The surface this binder covers is mostly helical, a patch of alanine, valine, leucine and tyrosine side chains among numerous lysines and arginines. It belongs to a DUF1318 domain-containing protein from Hahellaceae.

The target sequence is: MSFTRLSKPLRFLAVLPAIALLSLQAWALDLEEAKNQGLIGEQPNGYVAAVVSSPEAEALVQEINAKREDAYVRVAEKNKIDVSKVGALAGKKLIEKSEPGQFVRLPNGQWQKL

The starting design is a helical minibinder of 73 residues: ESPFARLLRRAASGNAEDRREVLRAFDEMIDILDRGEPGPDPDDPEARENYEISREGFIVYVRLAEREEARQQ

This is the structural model for those sequences.
Amino acid sequence: MSFTRLSKPLRFLAVLPAIALLSLQAWALDLEEAKNQGLIGEQPNGYVAAVVSSPEAEALVQEINAKREDAYVRVAEKNKIDVSKVGALAGKKLIEKSEPGQFVRLPNGQWQKL
Amino acid sequence: ESPFARLLRRAASGNAEDRREVLRAFDEMIDILDRGEPGPDPDDPEARENYEISREGFIVYVRLAEREEARQQ
Repeated sequence: MSFTRLSKPLRFLAVLPAIALLSLQAWALDLEEAKNQGLIGEQPNGYVAAVVSSPEAEALVQEINAKREDAYVRVAEKNKIDVSKVGALAGKKLIEKSEPGQFVRLPNGQWQKL
Repeated sequence: ESPFARLLRRAASGNAEDRREVLRAFDEMIDILDRGEPGPDPDDPEARENYEISREGFIVYVRLAEREEARQQ
């Protein structure tokens, strides 16, 4: 006789993991969505920042900026210049690409809604 | 000479088509950054190659911008 095969855990397992997996794919706040909602904006230095601080926005900012830093560092190494110069060049273009309703940070540090 | 070095040299010499190619590759890299996408699919060789081309364009674009800045000094 084996009691260890199954029972109560399966009811919770089916509900919680399935919802979490679907929610992750359907609810993952991507950068475009965060920009359109006015939660995250572009900065002159080529890194994003949270316009409205929240755990979700700050987590996304951290993820995006890690990817940007990696790209900028590789370009800076090839050109033998400071990473901040690479970031500033990209930031200018990323701000120019920003769409109406999105936020960009002005050189004085204030957010501007486009 | 590598294809990258050839492109850099030709674009720096003022060849308009080569400069446009650099700008297109740079703009693609900017689009990648703007979308916040993960890296290319490791199981898609074409996606990896396209990402590398975009990164090369970014590198060359920065070199051209740095040269222009130095010339204005």

All structures here are computed, and each change is judged by a prediction model's scoring of the interface, with nothing measured. Every step makes several replacements in the parent sequence, the best design so far, so an outcome belongs to the whole group.

What happens with D34G, F58L and R63N? Binder Asp34 forms a salt bridge with target Lys35, Phe58 rests on target Tyr72, Val75 and Val86, and Arg63 hydrogen-bonds to target Lys78 and Asn79. Predicted affinity decreases sharply. Gly34 reaches Lys35 only through a backbone hydrogen bond, Leu58 loses Val86, and Asn63 keeps just Asn79. New salt bridges elsewhere apparently cannot compensate for three shortened side chains.

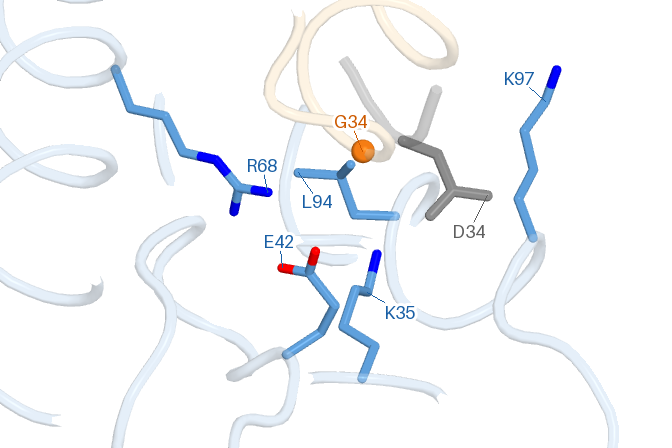
D34G is shown near target Lys35, Leu94 and Lys97, with the old side chain gray, the new one orange and target residues blue. These views use one predicted model apiece and draw its polar contacts as dashes; the description keeps to bonds found in a majority of the models.

How do R55D, I59M and V62I fare? Binder Arg55 sits near the similarly charged target Arg74, while Ile59 and Val62 both touch target Val75 and Asn79. The variant comes out far behind in the prediction. It cannot be placed reliably on the target, so there are no contacts to explain why.

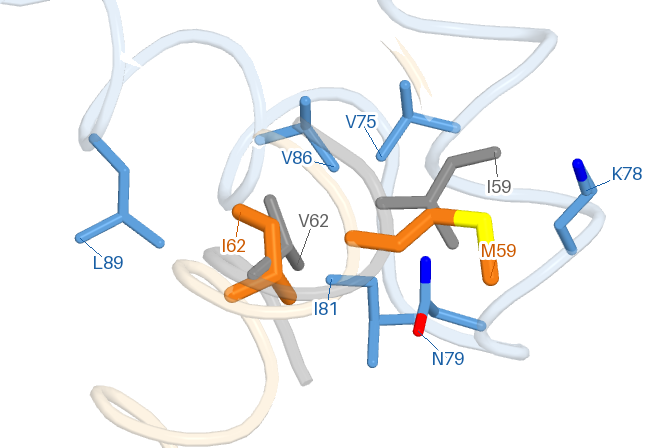
V62I and I59M are shown with target Val75, Lys78, Asn79 and Leu89.

What about R55I with R63Q? These replace the binder arginine beside target Arg74 and the one bonded to target Lys78 and Asn79. The pair is superior by the score and enters the parent sequence. Ile55 lies against target Ala71 and Arg74, and binder Glu52 gains a salt bridge to Arg74, though Gln63 only grazes Asn79. Exchanging charge repulsion for nonpolar packing probably outweighs the lost hydrogen bonds.

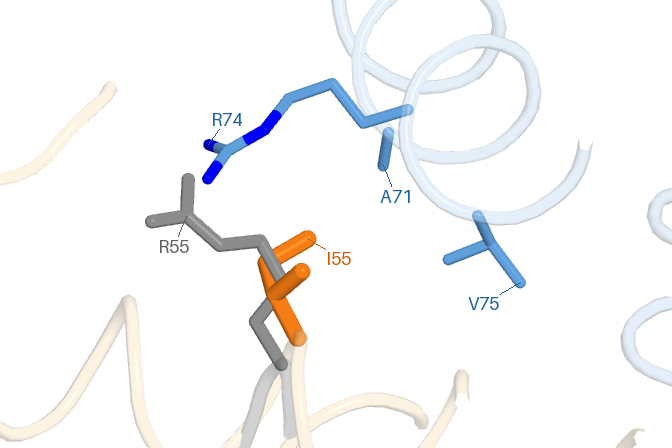
R55I is shown with target Ala71, Arg74 and Val75.

Where do E37D, F58Y and A65V lead? Binder Glu37 and Ala65 brush target Lys67 and Leu89, respectively, and Phe58 sits among target Tyr72, Val75, Val86 and Ala90. The step is predicted to be damaging. Asp37 gains a backbone hydrogen bond to Lys67, and Tyr58 bonds to the backbone of Val86 and Ala90. Burying a hydroxyl in this nonpolar site may cost more than those bonds return.

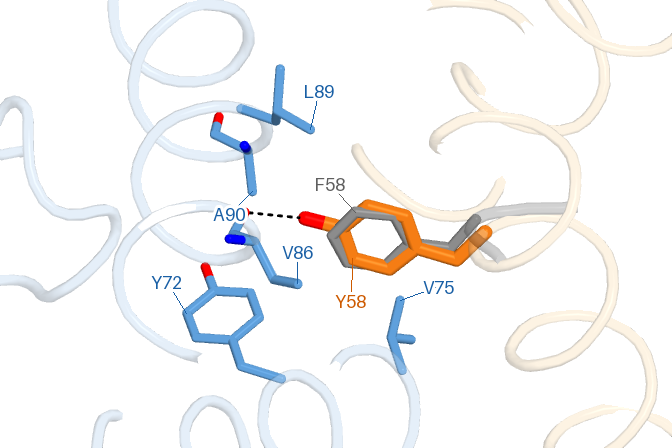
F58Y is shown among target Tyr72, Val75, Val86 and Ala90.

What is the effect of D34M and E52D? Binder Asp34 pairs with target Lys35, close to the target's acidic Glu42, and binder Glu52 pairs with target Arg74. Predicted affinity decreases. Asp52 keeps its salt bridge, whereas Met34 gives one up and leans on target Leu94 and Lys97. The charge pair at 34 seems worth having despite the nearby acid.

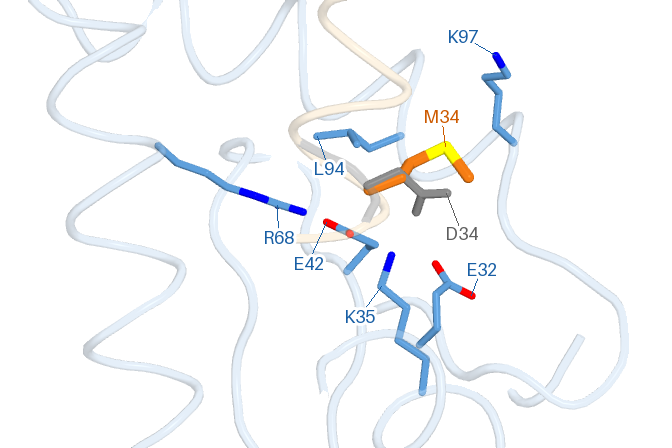
D34M is shown with target Lys35, Glu42, Leu94 and Lys97.

How does the binder take L33I, E52P and I55L? Its Leu33 contacts target Arg68, Tyr72 and Leu94, and its Glu52 and Ile55 both meet target Arg74. The result is far inferior by the score, with no dependable binding geometry. Proline may disrupt the third helix while removing a salt bridge, and the other two replacements alter side-chain branching at packed positions.

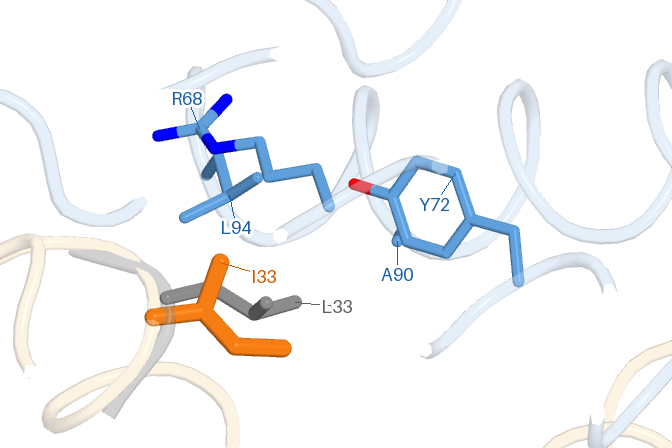
L33I is shown with target Arg68, Tyr72, Ala90 and Leu94.

What follows from I30V, L33Q and I55M? Binder Ile30 lies on target Ala90, Lys93 and Leu94, Leu33 shares that leucine, and Ile55 covers target Ala71 and Arg74. Predicted affinity decreases steeply, and the model cannot settle on a placement. A plausible cause is that a smaller residue at 30 and a polar one at 33 erode the second helix's hydrophobic face.

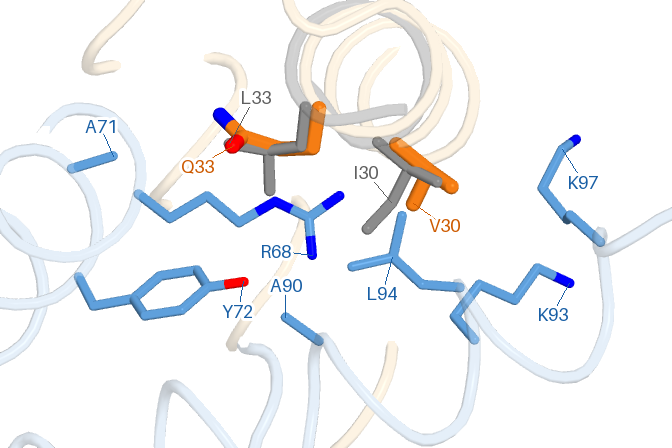
L33Q and I30V are shown with target Tyr72, Ala90, Lys93 and Leu94.

What do F26K, F58L and E69M bring? Binder Phe26 leans on target Lys93, Phe58 fills the site around target Val75, and Glu69 pairs with target Lys85. This design falls far behind in the prediction. Lys26 now puts a positive charge beside Lys93, Leu58 retains only Val75, and Met69 finds no stable partner. Any of these changes could contribute.

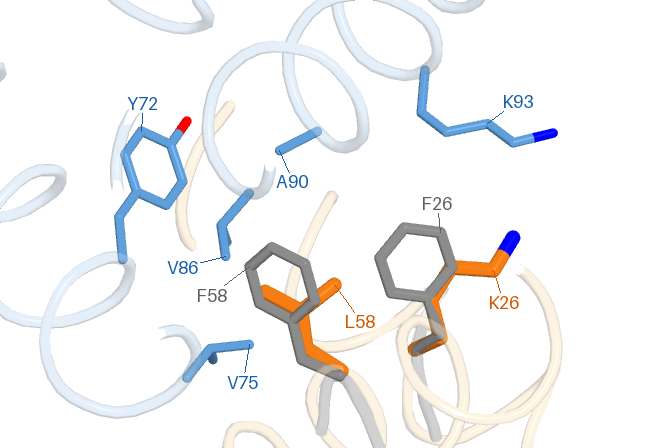
F58L and F26K are shown with target Tyr72, Val75, Val86 and Lys93.

And if F58L comes with R35K and E69R? Besides the binder's Phe58 ring and its Glu69 bridge to target Lys85, this changes Arg35, which skims target Leu31. The combination is predicted to be severely damaging, and its modelled position is uncertain. Losing the ring and placing a positive charge near Lys85 are both reasonable suspects.

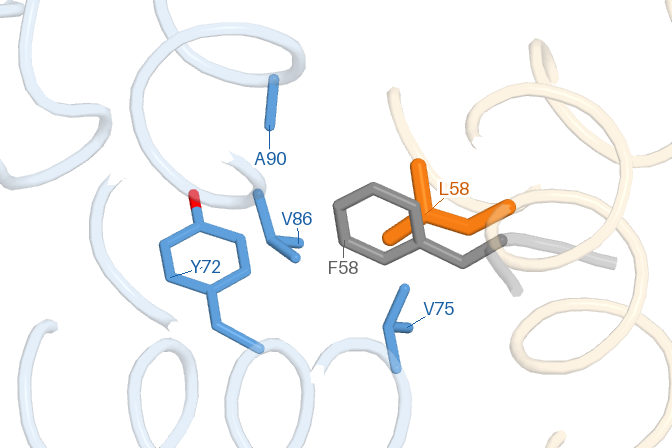
F58L is shown with target Tyr72, Val75, Val86 and Ala90.

How do E56D, I59A and V62A compare with the parent sequence? Binder Glu56 has no consistent partner, Ile59 rests on target Val75 and Lys78, and Val62 on target Val75, Asn79 and Leu89. Predicted affinity increases, and all three replacements are carried forward. Asp56 forms a salt bridge with Lys78, Ala59 keeps a backbone hydrogen bond to Asn79, and Ala62 makes only light contacts. Smaller side chains may let the third helix settle closer, since binder Tyr51 now reaches target Arg74 and binder Ile55 reaches Val75.

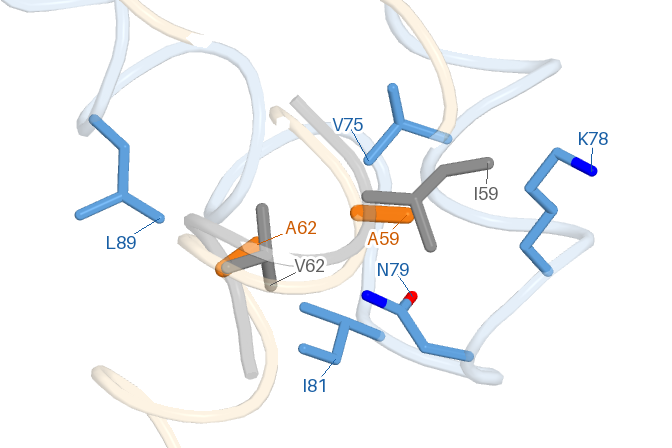
I59A and V62A are shown with target Val75, Lys78, Asn79 and Leu89.

What comes of F4R, I55M and E66M? Binder Phe4 touches target Lys78, Ile55 spans target Ala71, Arg74, Val75 and Lys78, and Glu66 meets target Ile81 and pairs with target Lys85. The variant is inferior by the score. Arg4 still touches Lys78, but Met55 loses Val75 and Lys78, and Met66 cannot form the salt bridge. Thinner packing and a more positive binder probably both count against it.

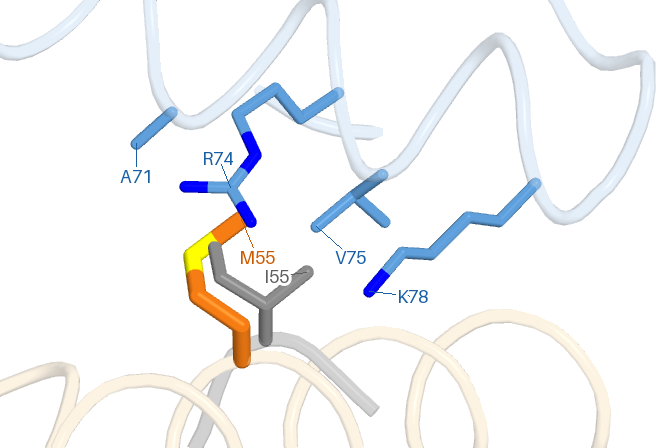
I55M is shown with target Ala71, Arg74, Val75 and Lys78.

What if F4R is joined by D56E and Q63R? Binder Phe4 and Asp56 both engage target Lys78, while Gln63 lightly contacts target Asn79 and Ile81. This version comes out behind in the prediction. Glu56 preserves the salt bridge and Arg63 hydrogen-bonds to Asn79, but Arg4 loses steady contact. The packing recently gained by binder Tyr51 and Ile55 also disappears, suggesting a looser fit.

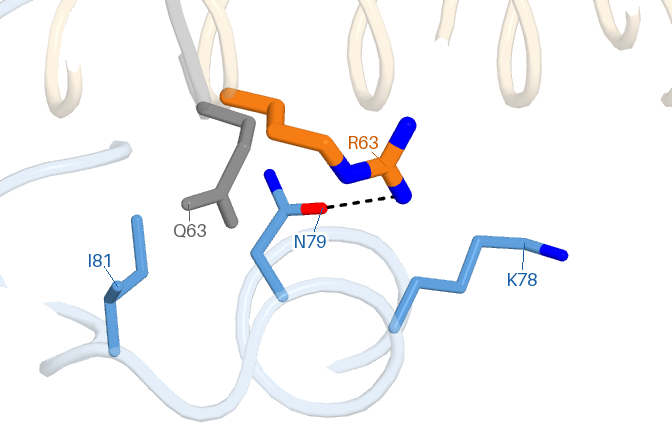
Q63R is shown with target Lys78, Asn79 and Ile81.

Where do I30Y, I55E and D56E leave the design? Binder Ile30 nestles among target Ala90, Lys93, Leu94 and Lys97, Ile55 covers the area around target Val75, and Asp56 pairs with target Lys78. Predicted affinity decreases greatly, and no trustworthy complex emerges. Tyrosine may be too bulky at 30, and glutamate at 55 would bring a charge onto partly nonpolar surface.

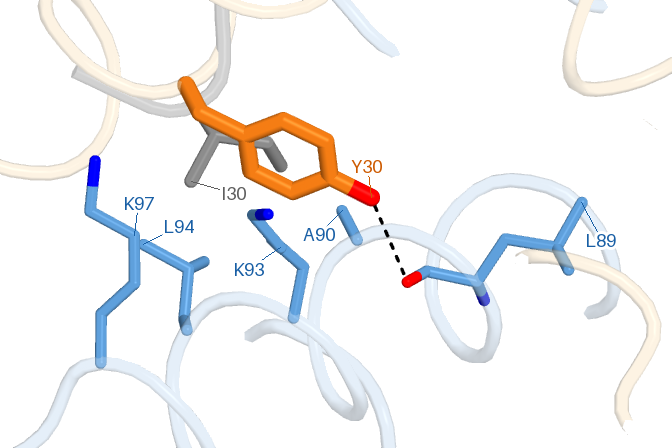
I30Y is shown with target Ala90, Lys93, Leu94 and Lys97.

How does the interface respond to F4Y, F58H and A62M? Binder Phe4 lies against target Lys78, Phe58 occupies its hydrophobic site, and Ala62 just reaches target Val75, Asn79, Ile81 and Leu89. The set is far inferior by the score. Tyr4 adds a hydrogen bond to Asn79 and Met62 packs more extensively, but His58 loses target Ala90, and binder Ala65 and Glu66 lose packing too. Histidine is probably too polar for its site, and methionine may prop the helix away.

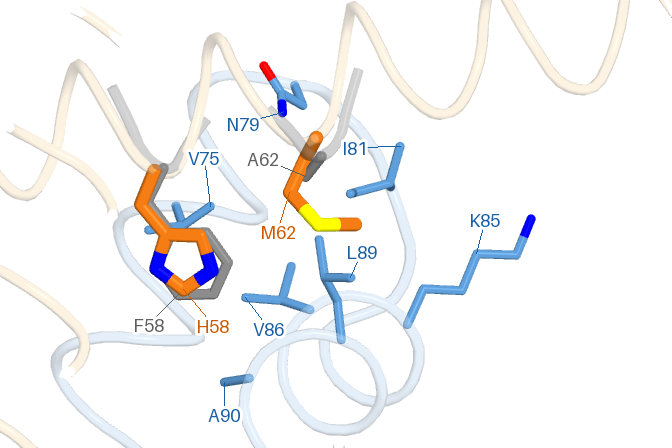
F58H and A62M are shown with target Val75, Ile81, Val86 and Leu89.

What about I30Y, L33R and Y61R together? Binder Ile30 and Leu33 share target Leu94, and Tyr61 has a glancing contact with target Leu89. They are predicted to be highly damaging. The binder's placement is too uncertain to read, though extra bulk and charge on the second helix's nonpolar face are a likely problem.

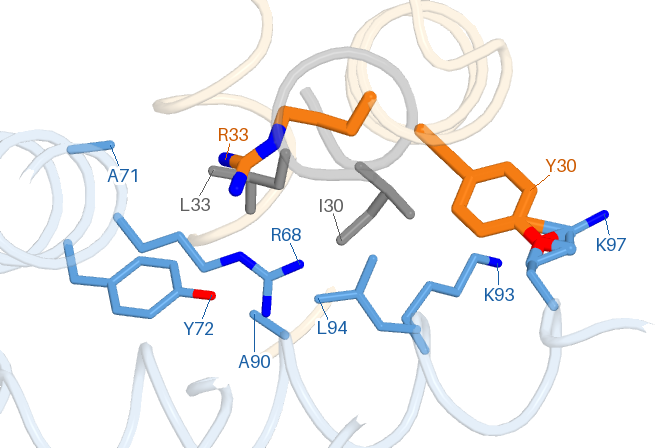
I30Y and L33R are shown with target Arg68, Tyr72, Ala90 and Leu94.

What happens under F4Y, D27E and G39A? Binder Phe4 contacts target Lys78, Asp27 grazes target Lys93, and the loop residue Gly39 has no regular partner. The design comes out ahead in the prediction and becomes the parent sequence. Tyr4 touches both Lys78 and target Asn79, and binder Gln63 gains a hydrogen bond to the Asn79 backbone. Ala39 brushes target Asp70 and Arg74, while Glu27 makes no lasting contact. A better fit around Asn79 may be responsible.

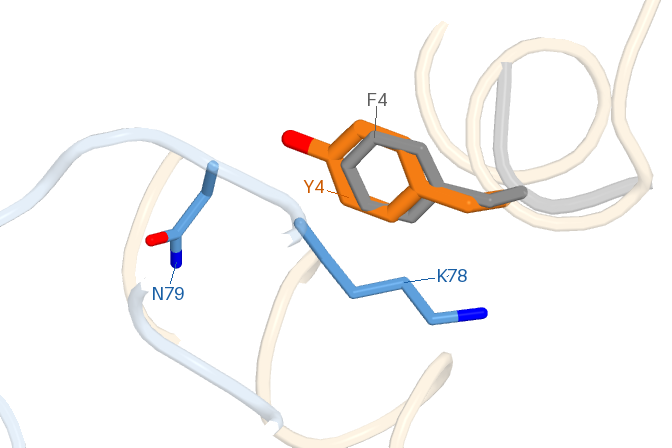
F4Y is shown with target Lys78 and Asn79.

How do I30V and A59V fare as a pair? Binder Ile30 touches target Ala90, Lys93, Leu94 and Lys97, and Ala59 sits against target Lys78 and Asn79. There is a large decrease in predicted affinity. Val30 no longer reaches Ala90, and although Val59 picks up target Val75, binder Tyr4 loses Asn79 and binder Ile55 loses Lys78. The pair may open a gap in one place while crowding another.

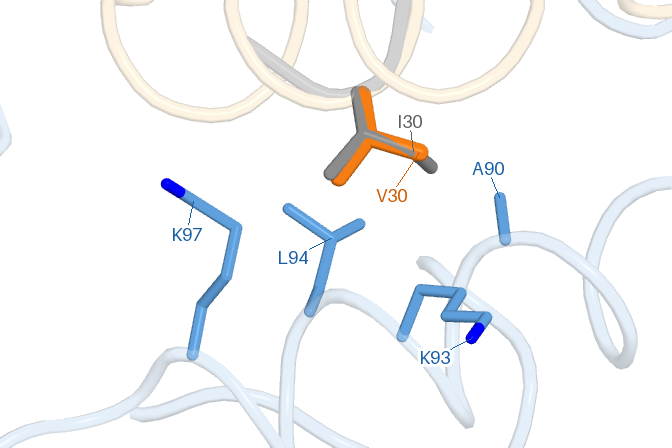
I30V is shown with target Ala90, Lys93, Leu94 and Lys97.

What do I55M, F58L and Q63N do? Binder Ile55 and Phe58 flank target Val75, and Gln63 bonds to the backbone of target Asn79. The variant lands far behind in the prediction. Asn63 still bonds to Asn79, but Met55 loses target Arg74 and Lys78, and Leu58 loses target Val86 and Ala90. Reduced packing at the center of the interface is the likeliest explanation.

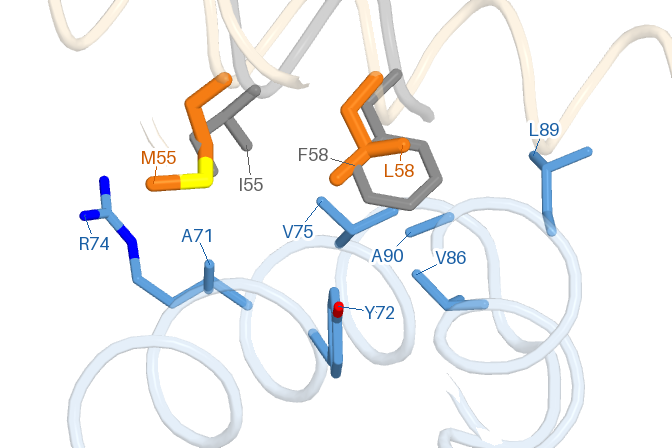
F58L and I55M are shown with target Ala71, Tyr72, Arg74, Val75 and Val86.

The best design overall carries F4Y, D27E, G39A, R55I, E56D, I59A, V62A and R63Q. It is far superior to the start by the score, and its interface is predicted with confidence.

Its sequence is: ESPYARLLRRAASGNAEDRREVLRAFEEMIDILDRGEPAPDPDDPEARENYEISIDGFAVYAQLAEREEARQQ

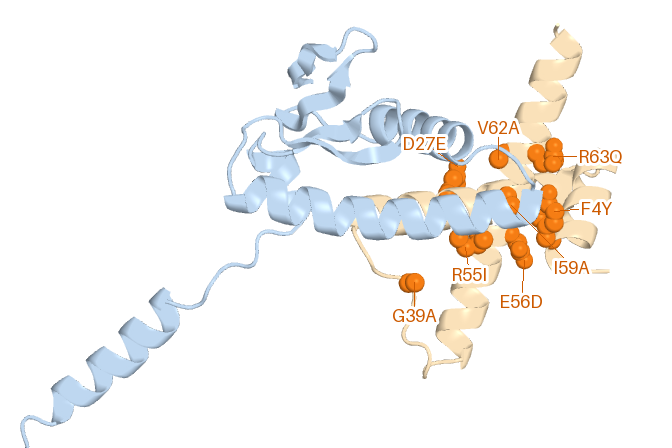
The final complex is shown with the target pale blue, the binder pale orange and the side chains that differ from the start as orange spheres.

For this target, the predictions favor a closely fitted hydrophobic center. On the binder's second helix, Ile30 and Leu33 cover target Tyr72, Ala90 and Leu94 between them. On the third, Ile55 and Phe58 cover the area around target Ala71, Val75 and Val86. Every variant that replaces one of these four binder residues falls behind, although always with other replacements present. Nearby, the preferred design has small alanines at binder positions 59 and 62, with its Tyr4 and Gln63 meeting target Asn79.

Around that center, the predictions favor acidic side chains facing the target's lysines: binder Asp31 and Asp34 for Lys97, Asp34 also for Lys35, Glu52 and Asp56 for Lys78, and Glu66 and Glu69 for Lys85. They argue against giving up those salt bridges, putting positive charges beside the target's basic residues, enlarging the two alanines, or making the central side chains smaller, bulkier or more polar.